User: A tryptophan sits among methionine, phenylalanine and several basic residues at a site on the ribosomal protein/NADH dehydrogenase domain-containing protein of Cafeteria roenbergensis. What does a nanobody need there?

The target sequence: MARGKTLFDVVFRMTNYGVESHVTRKCWLKHPGTFLRVTEVQPNPRDGMRGEISGVMRFRGRAAADEAPERIRSALKREWVLLWDSARNEVVVPQELKAMPQDVQDAWEVAYFAPAREASKAPGSEKVATVHTGARAISGTSAAFDERLAAGRAAVEAAADRA

The starting nanobody: QVQLQESGGGLVQAGGSLRLSCAASGSISDIEEAGWYRQAPGKQREFVAISLGGFTDYAGSVKGRFTISRDNAKNTVYLQMNSLEPEDTAVYYCNVDTGDDEYWGQGTQVTVSA

Modelled complex:
């Protein structure tokens, strides 16, 4: 089997170092809708495979009250997977999820992938604005995709409650 | 070999409180993520509380009554359980991730009598 990827492996080759993209961890797959939105990437100029990455986390679709970005300490673990490539506006279902029980896959579909596909199809879906300051990439605007994703998730949950 | 050990469980009357502790039996790296889960007889293990990356969050059924906390100097995780109800009866498990490794405890029984 292929080795798992560090967070650097996932984002460093992406446009704008993957800022505003969504990633999750293999160990978070048991918590459907748990992901990290990457908000800042600062590559280490001496080691192109390392650096500092910050993001805002959603846990089972829920955000912290202040949504403050935090430095990601687990970036070197080999279990990071991409969910949404912001620059390409592309939703990705990880192979690691496809190997999990069907009820987990179904829960992820409701909590993330169905709303994410709708968010990616909306008229005026925007690529994330990225601001380069020196040797780093940071988010320059609010994440409109995340707002559409949250609205879609709420609509899916409301429909399920009425069924 | 590192193992987590829960303590503080037991029998308590409805309306009472318990404080669960989860401590490593050996040396571990700084805790990055900590959580509490519970399993009632005949049911699936369910999420109770998590402390992760500046988040604390709770299952809806315990929010406002339970509080997760840590003592980073002791690498110990706590669950303060207030206003306990018979529906809280379960085996409670802690889960800890240091970034390098993940650990689970063996569980502690909490029984809440009417």

Model: Every structure and binding effect described here is predicted by computation, not measured. In the starting model, the binder's CDR2 loop sets Ile50, Leu52 and Phe55 against a patch formed by the target's Trp28, Met57 and Phe59. Binder Asp57 and Glu102 form salt bridges with target Arg62 and Lys30, respectively. Each mutant is built on and compared with the working design, the best nanobody so far.

User: What does asparagine in place of Gly99, in CDR3, do?

Model: The score is essentially unchanged, so glycine stays. Gly99 only grazes the target's Lys77, and the mutant cannot be placed reliably enough to say what asparagine touches.

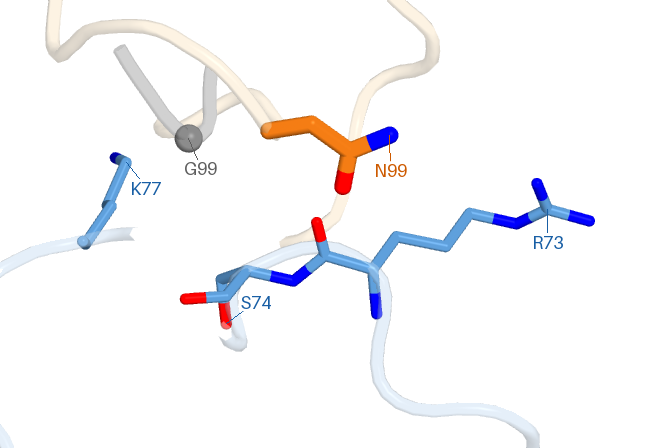
Asparagine (orange) in place of Gly99 (gray), with target Arg73, Ser74 and Lys77 (blue). Throughout, dashed lines are the polar contacts of just the one model drawn; the discussion ignores those that don't recur across predictions.

User: And tyrosine in place of Gly53, in CDR2?

Model: This mutant is predicted to bind more tightly and becomes the working design. Glycine has no stable contact, whereas tyrosine lies against the target's Trp28, Met57 and Glu70, probably filling unused space. The binder also shifts: its Glu32 gains hydrogen bonds to target Ser74 and the Arg73 backbone, its Phe55 reaches target Arg62, and its Glu102 loses the salt bridge.

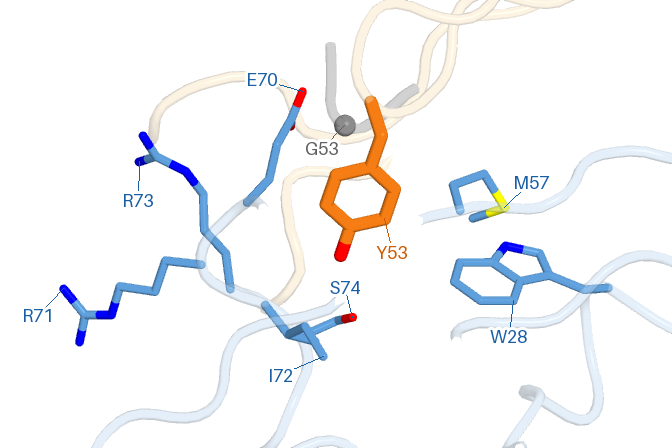
Tyrosine in place of Gly53, with target Trp28, Met57 and Glu70.

User: Next door, serine in place of Leu52?

Model: The predicted effect is negative, and leucine is kept. Leucine rests on the target's Trp28 and Met57. The mutant's placement is uncertain, but a small polar side chain presumably covers those nonpolar groups poorly.

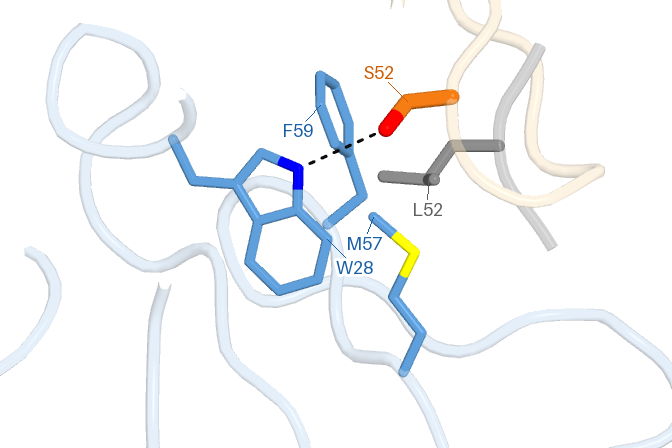
Serine in place of Leu52, with target Trp28, Met57 and Phe59.

User: What about glutamine in place of Asp57, also in CDR2?

Model: It is inferior by the score and is dropped. Aspartate touches the target's Phe59 and pairs with its Arg62. No dependable model of the mutant emerges, though neutral glutamine plausibly gives up the salt bridge without offering enough in return.

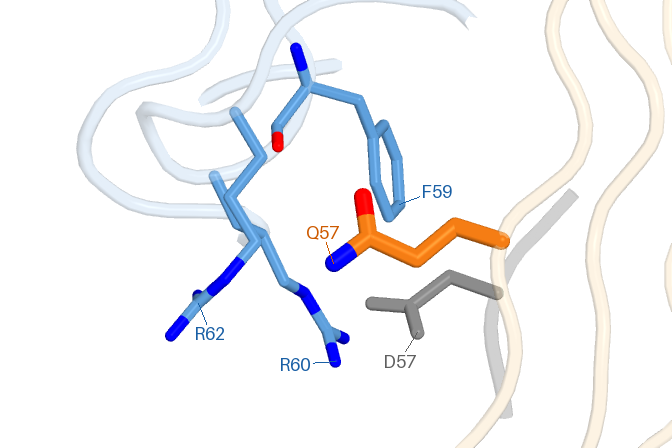
Glutamine in place of Asp57, with target Phe59, Arg60 and Arg62.

User: Glutamine in place of Glu32, in CDR1, together with proline in place of Asp57?

Model: Binding is predicted to weaken, so neither edit is kept. In the working design, Glu32 pairs with target Arg25 and hydrogen-bonds to target Arg73 and Ser74, while Asp57 pairs with target Arg62. Both charges disappear, and proline may strain the backbone. With the mutant's position unresolved and the edits combined, the cost cannot be assigned to either.

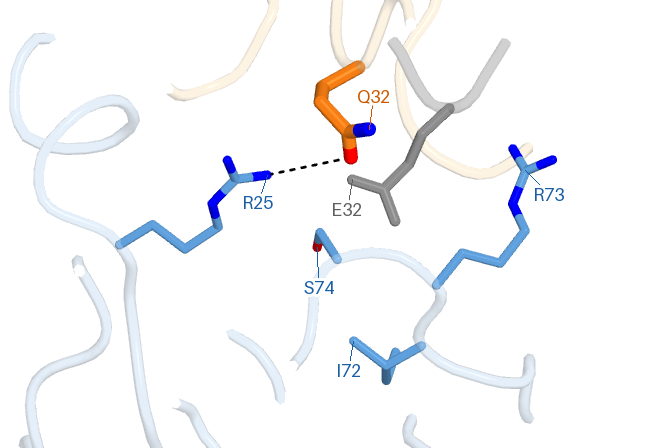
Glutamine in place of Glu32, with target Arg25, Arg73 and Ser74.

User: How does lysine in place of Tyr53 fare?

Model: It comes out about level by the score, and tyrosine remains. Lysine still lies against the target's Trp28 and Met57, suggesting that its hydrocarbon stem can partly stand in for a ring. As the binder shifts, its Glu33 trades a hydrogen bond to target Trp28 for bonds to target Lys30 and His31, and its Glu32 loses hydrogen bonds to target Arg73 and Ser74. These changes may cancel.

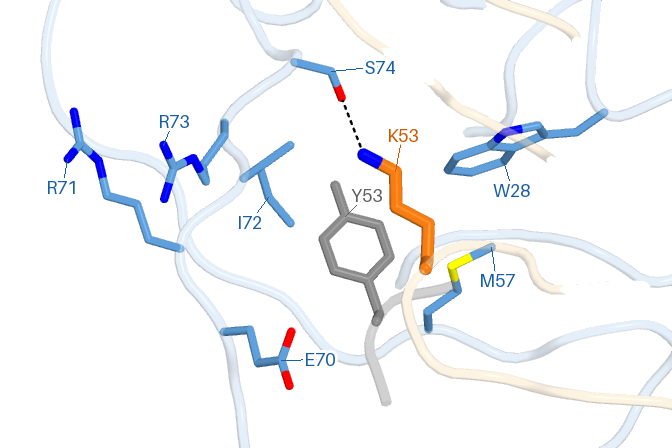
Lysine in place of Tyr53, with target Trp28, Met57 and Glu70.

User: What of leucine in place of Phe55 along with phenylalanine in place of Asp57?

Model: The pair is superior by the score, and both edits are carried forward. Phe57 gives up the salt bridge but spreads across the target's Met57, Phe59, Arg62, Ala63 and Ala64, much of which binder Phe55 previously covers. The smaller Leu55 sits on target Met57 and Ala64. The binder shifts too, bringing its Glu33 to target Lys30 and His31. Better nonpolar coverage may outweigh the lost charge pair, but neither edit can take the credit alone.

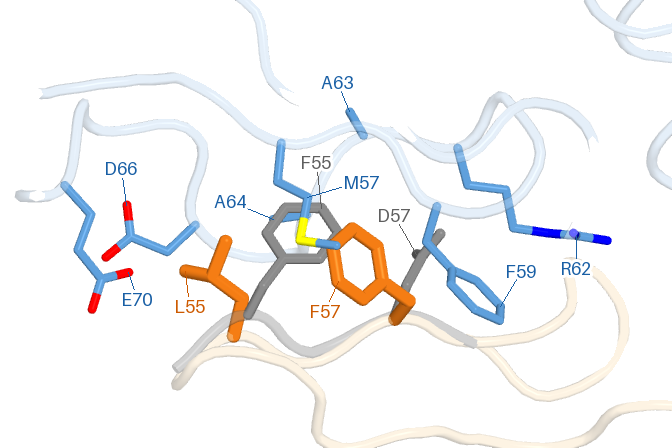
Leucine in place of Phe55 and phenylalanine in place of Asp57, the old binder overlaid on the new pose, with target Met57, Phe59, Arg62 and Ala64.

User: Valine in place of Glu32?

Model: This mutant is predicted to bind more weakly, so glutamate stays. Glu32 now forms salt bridges with the target's Arg25 and Lys77, whereas short, uncharged valine finds no lasting partner. Binder Tyr53 also loses its hydrogen bonds to target Arg73. This basic part of the site appears to favor an acid.

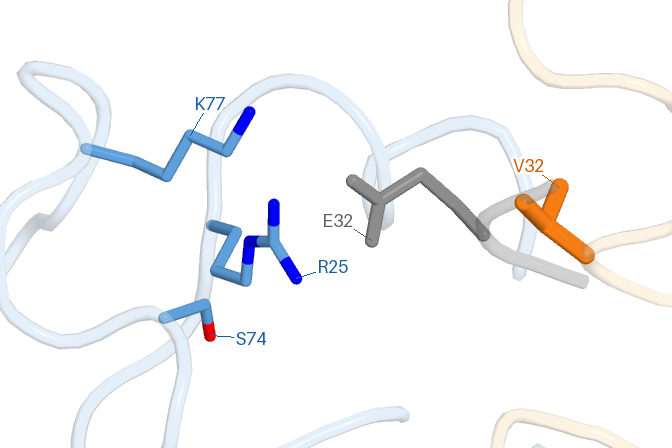
Valine in place of Glu32, with target Arg25, Ser74 and Lys77.

User: And isoleucine in place of Gly99?

Model: The predicted effect is negative, and the edit is discarded. Glycine just brushes target Cys27, and isoleucine does little more with target Arg73 and Lys77. Elsewhere, binder Glu33 leaves target Lys30 and His31 for Arg25, and binder Asp30 pairs with target Arg73. The branched side chain may disturb its neighbors, though these mixed changes give no clear cause.

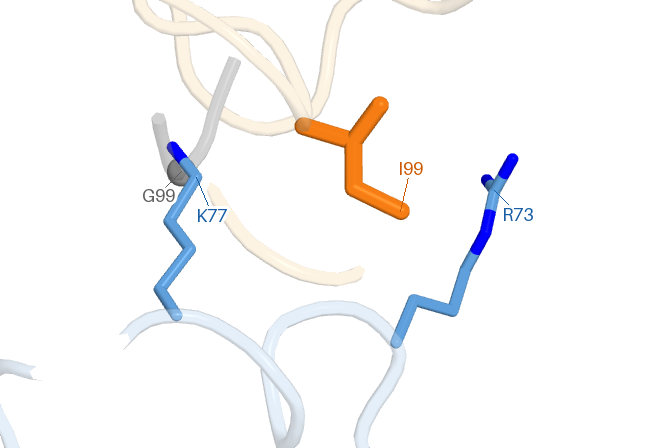
Isoleucine in place of Gly99, the old binder overlaid on the new pose, with target Arg73 and Lys77.

User: What happens with isoleucine in place of Phe57?

Model: It is far inferior by the score, so phenylalanine stays. The ring spans the target from Met57 and Phe59 to Ala64, and the mutant has no trustworthy placement. Being hydrophobic seems insufficient here: a compact, branched side chain probably cannot replace a broad, flat face.

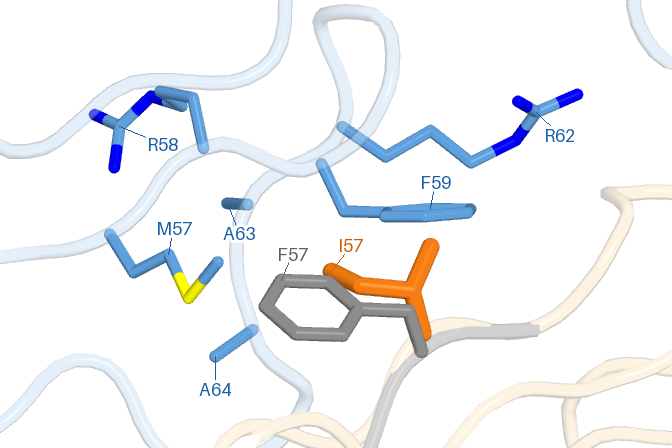
Isoleucine in place of Phe57, the mutant overlaid on the earlier pose, with target Met57, Phe59 and Arg62.

User: Aspartate in place of Leu52?

Model: Predicted binding is much weaker, and leucine is retained. Leu52 here touches the target's Trp28, Met57 and Phe59. Where aspartate would sit is unclear, but burying a charge among those residues would mean stripping away its water, a likely reason for the large loss.

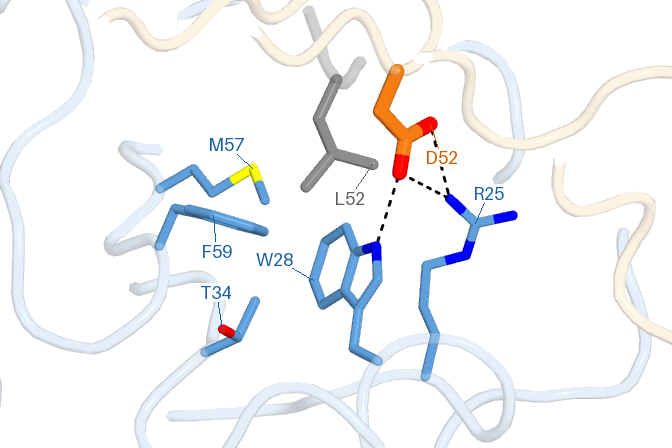
Aspartate in place of Leu52, with target Trp28, Met57 and Phe59.

User: How about alanine in place of Thr56, in CDR2, plus leucine in place of Gly99?

Model: Together they are inferior by the score, and both are dropped. Binder position 56 only skims the target with either side chain. Leu99 gains contact with target Lys77, but the binder loses the Glu33 salt bridge to target Lys30, a Tyr53 hydrogen bond to target Arg73 and the Leu55 contact with target Met57. Those losses may outweigh the gain, and either edit could be responsible.

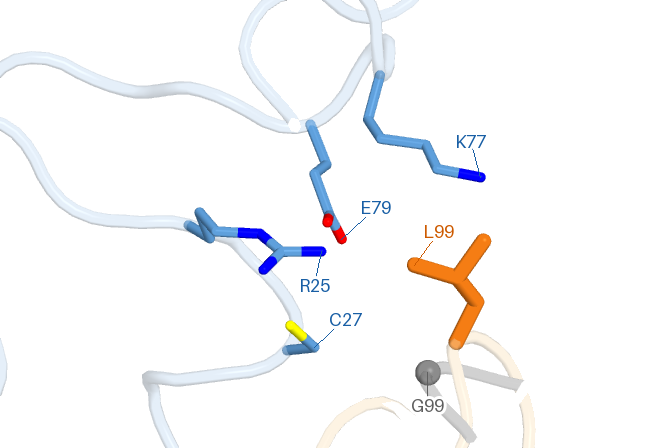
Leucine in place of Gly99, with target Arg25, Cys27 and Lys77.

User: Methionine in place of Glu33, in CDR1?

Model: The predicted effect is positive, and methionine joins the working design. Glutamate's salt bridge to target Lys30 and hydrogen bond to target His31 give way to packing against His31 and Phe59. The flexible, nonpolar chain plausibly extends the covered patch. Binder Tyr53 also moves its hydrogen bonding from target Arg73 to Ser74, while binder Leu55 and Phe57 reach target Glu70 and Arg58, respectively.

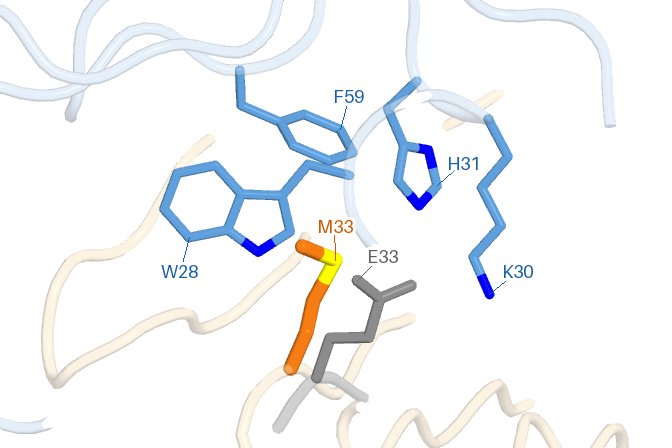
Methionine in place of Glu33, with target Trp28, Lys30, His31 and Phe59.

User: What does arginine in place of Tyr53 do?

Model: The mutant is predicted to bind more weakly, so tyrosine stays. Arginine keeps the hydrogen bond to target Ser74 but loses the packing against target Trp28 and brings its charge near target Arg25. Since lysine is tolerated in an earlier design, the trouble probably lies in the lost packing and where the charge lands.

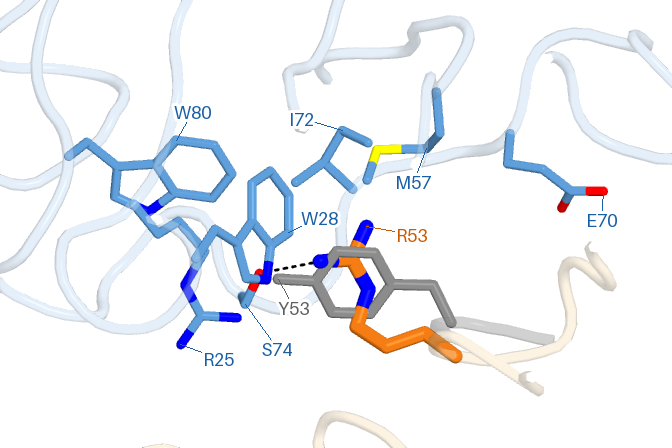
Arginine in place of Tyr53, with target Arg25, Trp28 and Ser74.

User: Aspartate in place of Ile50, with leucine in place of Tyr53?

Model: The predicted effect is strongly negative, and neither CDR2 edit survives. Ile50 rests on target Phe59, while Tyr53 engages target Trp28 and Ser74. The mutant's arrangement is uncertain. A charge beside a nonpolar ring could hurt, as could losing tyrosine's ring and hydroxyl, and the two cannot be separated here.

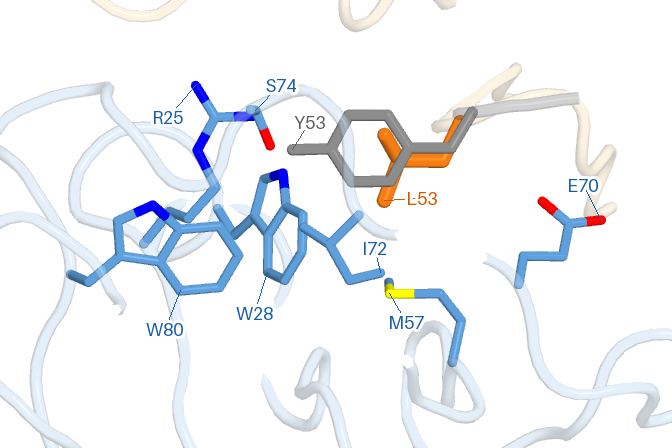
Leucine in place of Tyr53, with target Arg25, Trp28 and Ser74.

User: And glutamine in place of Leu52?

Model: By the score it is inferior, so leucine remains. Leucine touches target Met57 in this model, and glutamine touches both that residue and target Trp28, so the contacts alone do not explain the loss. As with serine and aspartate, polarity may be the problem.

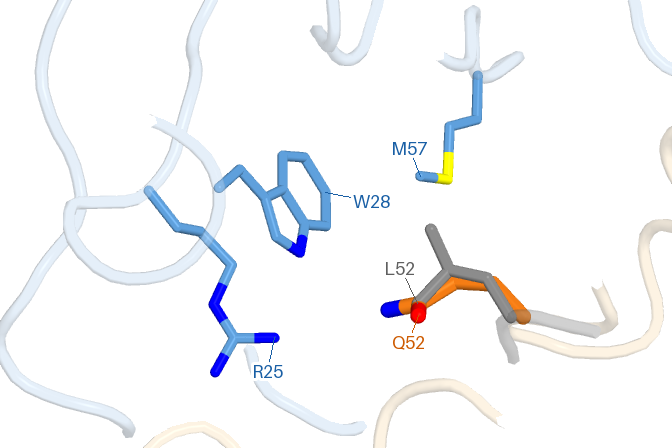
Glutamine in place of Leu52, with target Arg25, Trp28 and Met57.

User: Aspartate in place of Glu102, in CDR3?

Model: This mutant is predicted to bind more tightly and becomes the working design. Both acids form a salt bridge with target Lys30. Aspartate loses glutamate's packing against that lysine, and binder Arg45 loses contact with target Ala163. A shorter chain might be cheaper to hold still, but the contacts offer no clear explanation.

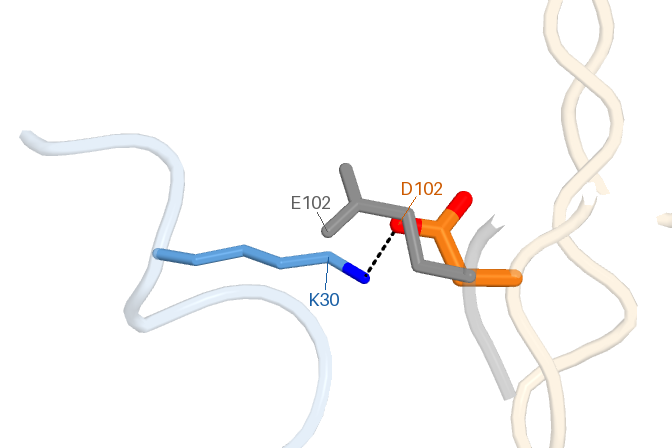
Aspartate in place of Glu102, with target Lys30.

User: What about tyrosine in place of Thr98, in the same loop?

Model: Its predicted effect is negative, and threonine is kept. Threonine makes only glancing contact with target Lys77, and tyrosine finds no consistent partner. The ring adds no interface, though why it does harm is unclear.

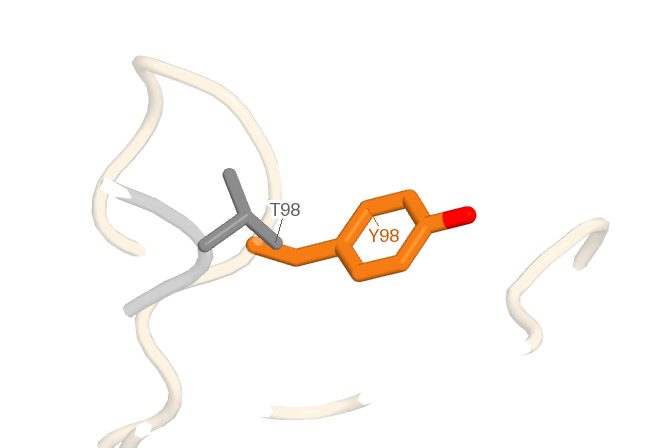
Tyrosine in place of Thr98, with no target residue near enough to be drawn.

User: Which design comes out best, and what does this target want?

Model: The best carries Met33, Tyr53, Leu55, Phe57 and Asp102. It is far superior to the starting nanobody by the score, and its interface is modelled with confidence.

Its sequence: QVQLQESGGGLVQAGGSLRLSCAASGSISDIEMAGWYRQAPGKQREFVAISLYGLTFYAGSVKGRFTISRDNAKNTVYLQMNSLEPEDTAVYYCNVDTGDDDYWGQGTQVTVSA

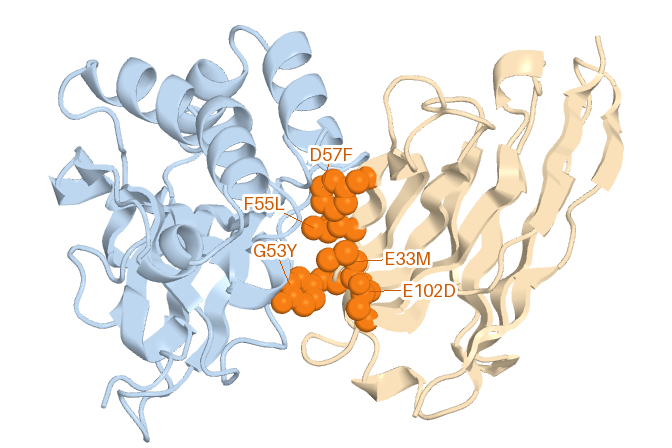
The final complex, with the target pale blue, the binder pale orange and side chains that differ from the start as orange spheres.

The predictions favor a nonpolar core, built mainly from CDR2, over the target's Trp28, Met57 and Phe59. On the binder, that means a broad aromatic ring at 57, paired with leucine at 55, and aliphatic side chains at 50 and 52. Binder Met33 and framework Phe47 help cover target Phe59. Binder position 53 benefits from a side chain that lies against target Trp28, and tyrosine there also hydrogen-bonds to target Arg25 and Ser74.

Around that core, the predictions favor acids facing the target's basic residues. In the final model, binder Glu32 pairs with target Arg25, binder Asp97 and Asp102 with target Lys30, and binder Asp100 with target Lys77. A salt bridge can still be worth trading for packing, as at binder position 33.

On the binder, the predictions disfavor polar or charged side chains at 52, isoleucine or glutamine at 57, arginine at 53, valine at 32, and bulky hydrophobic additions at 98 and 99.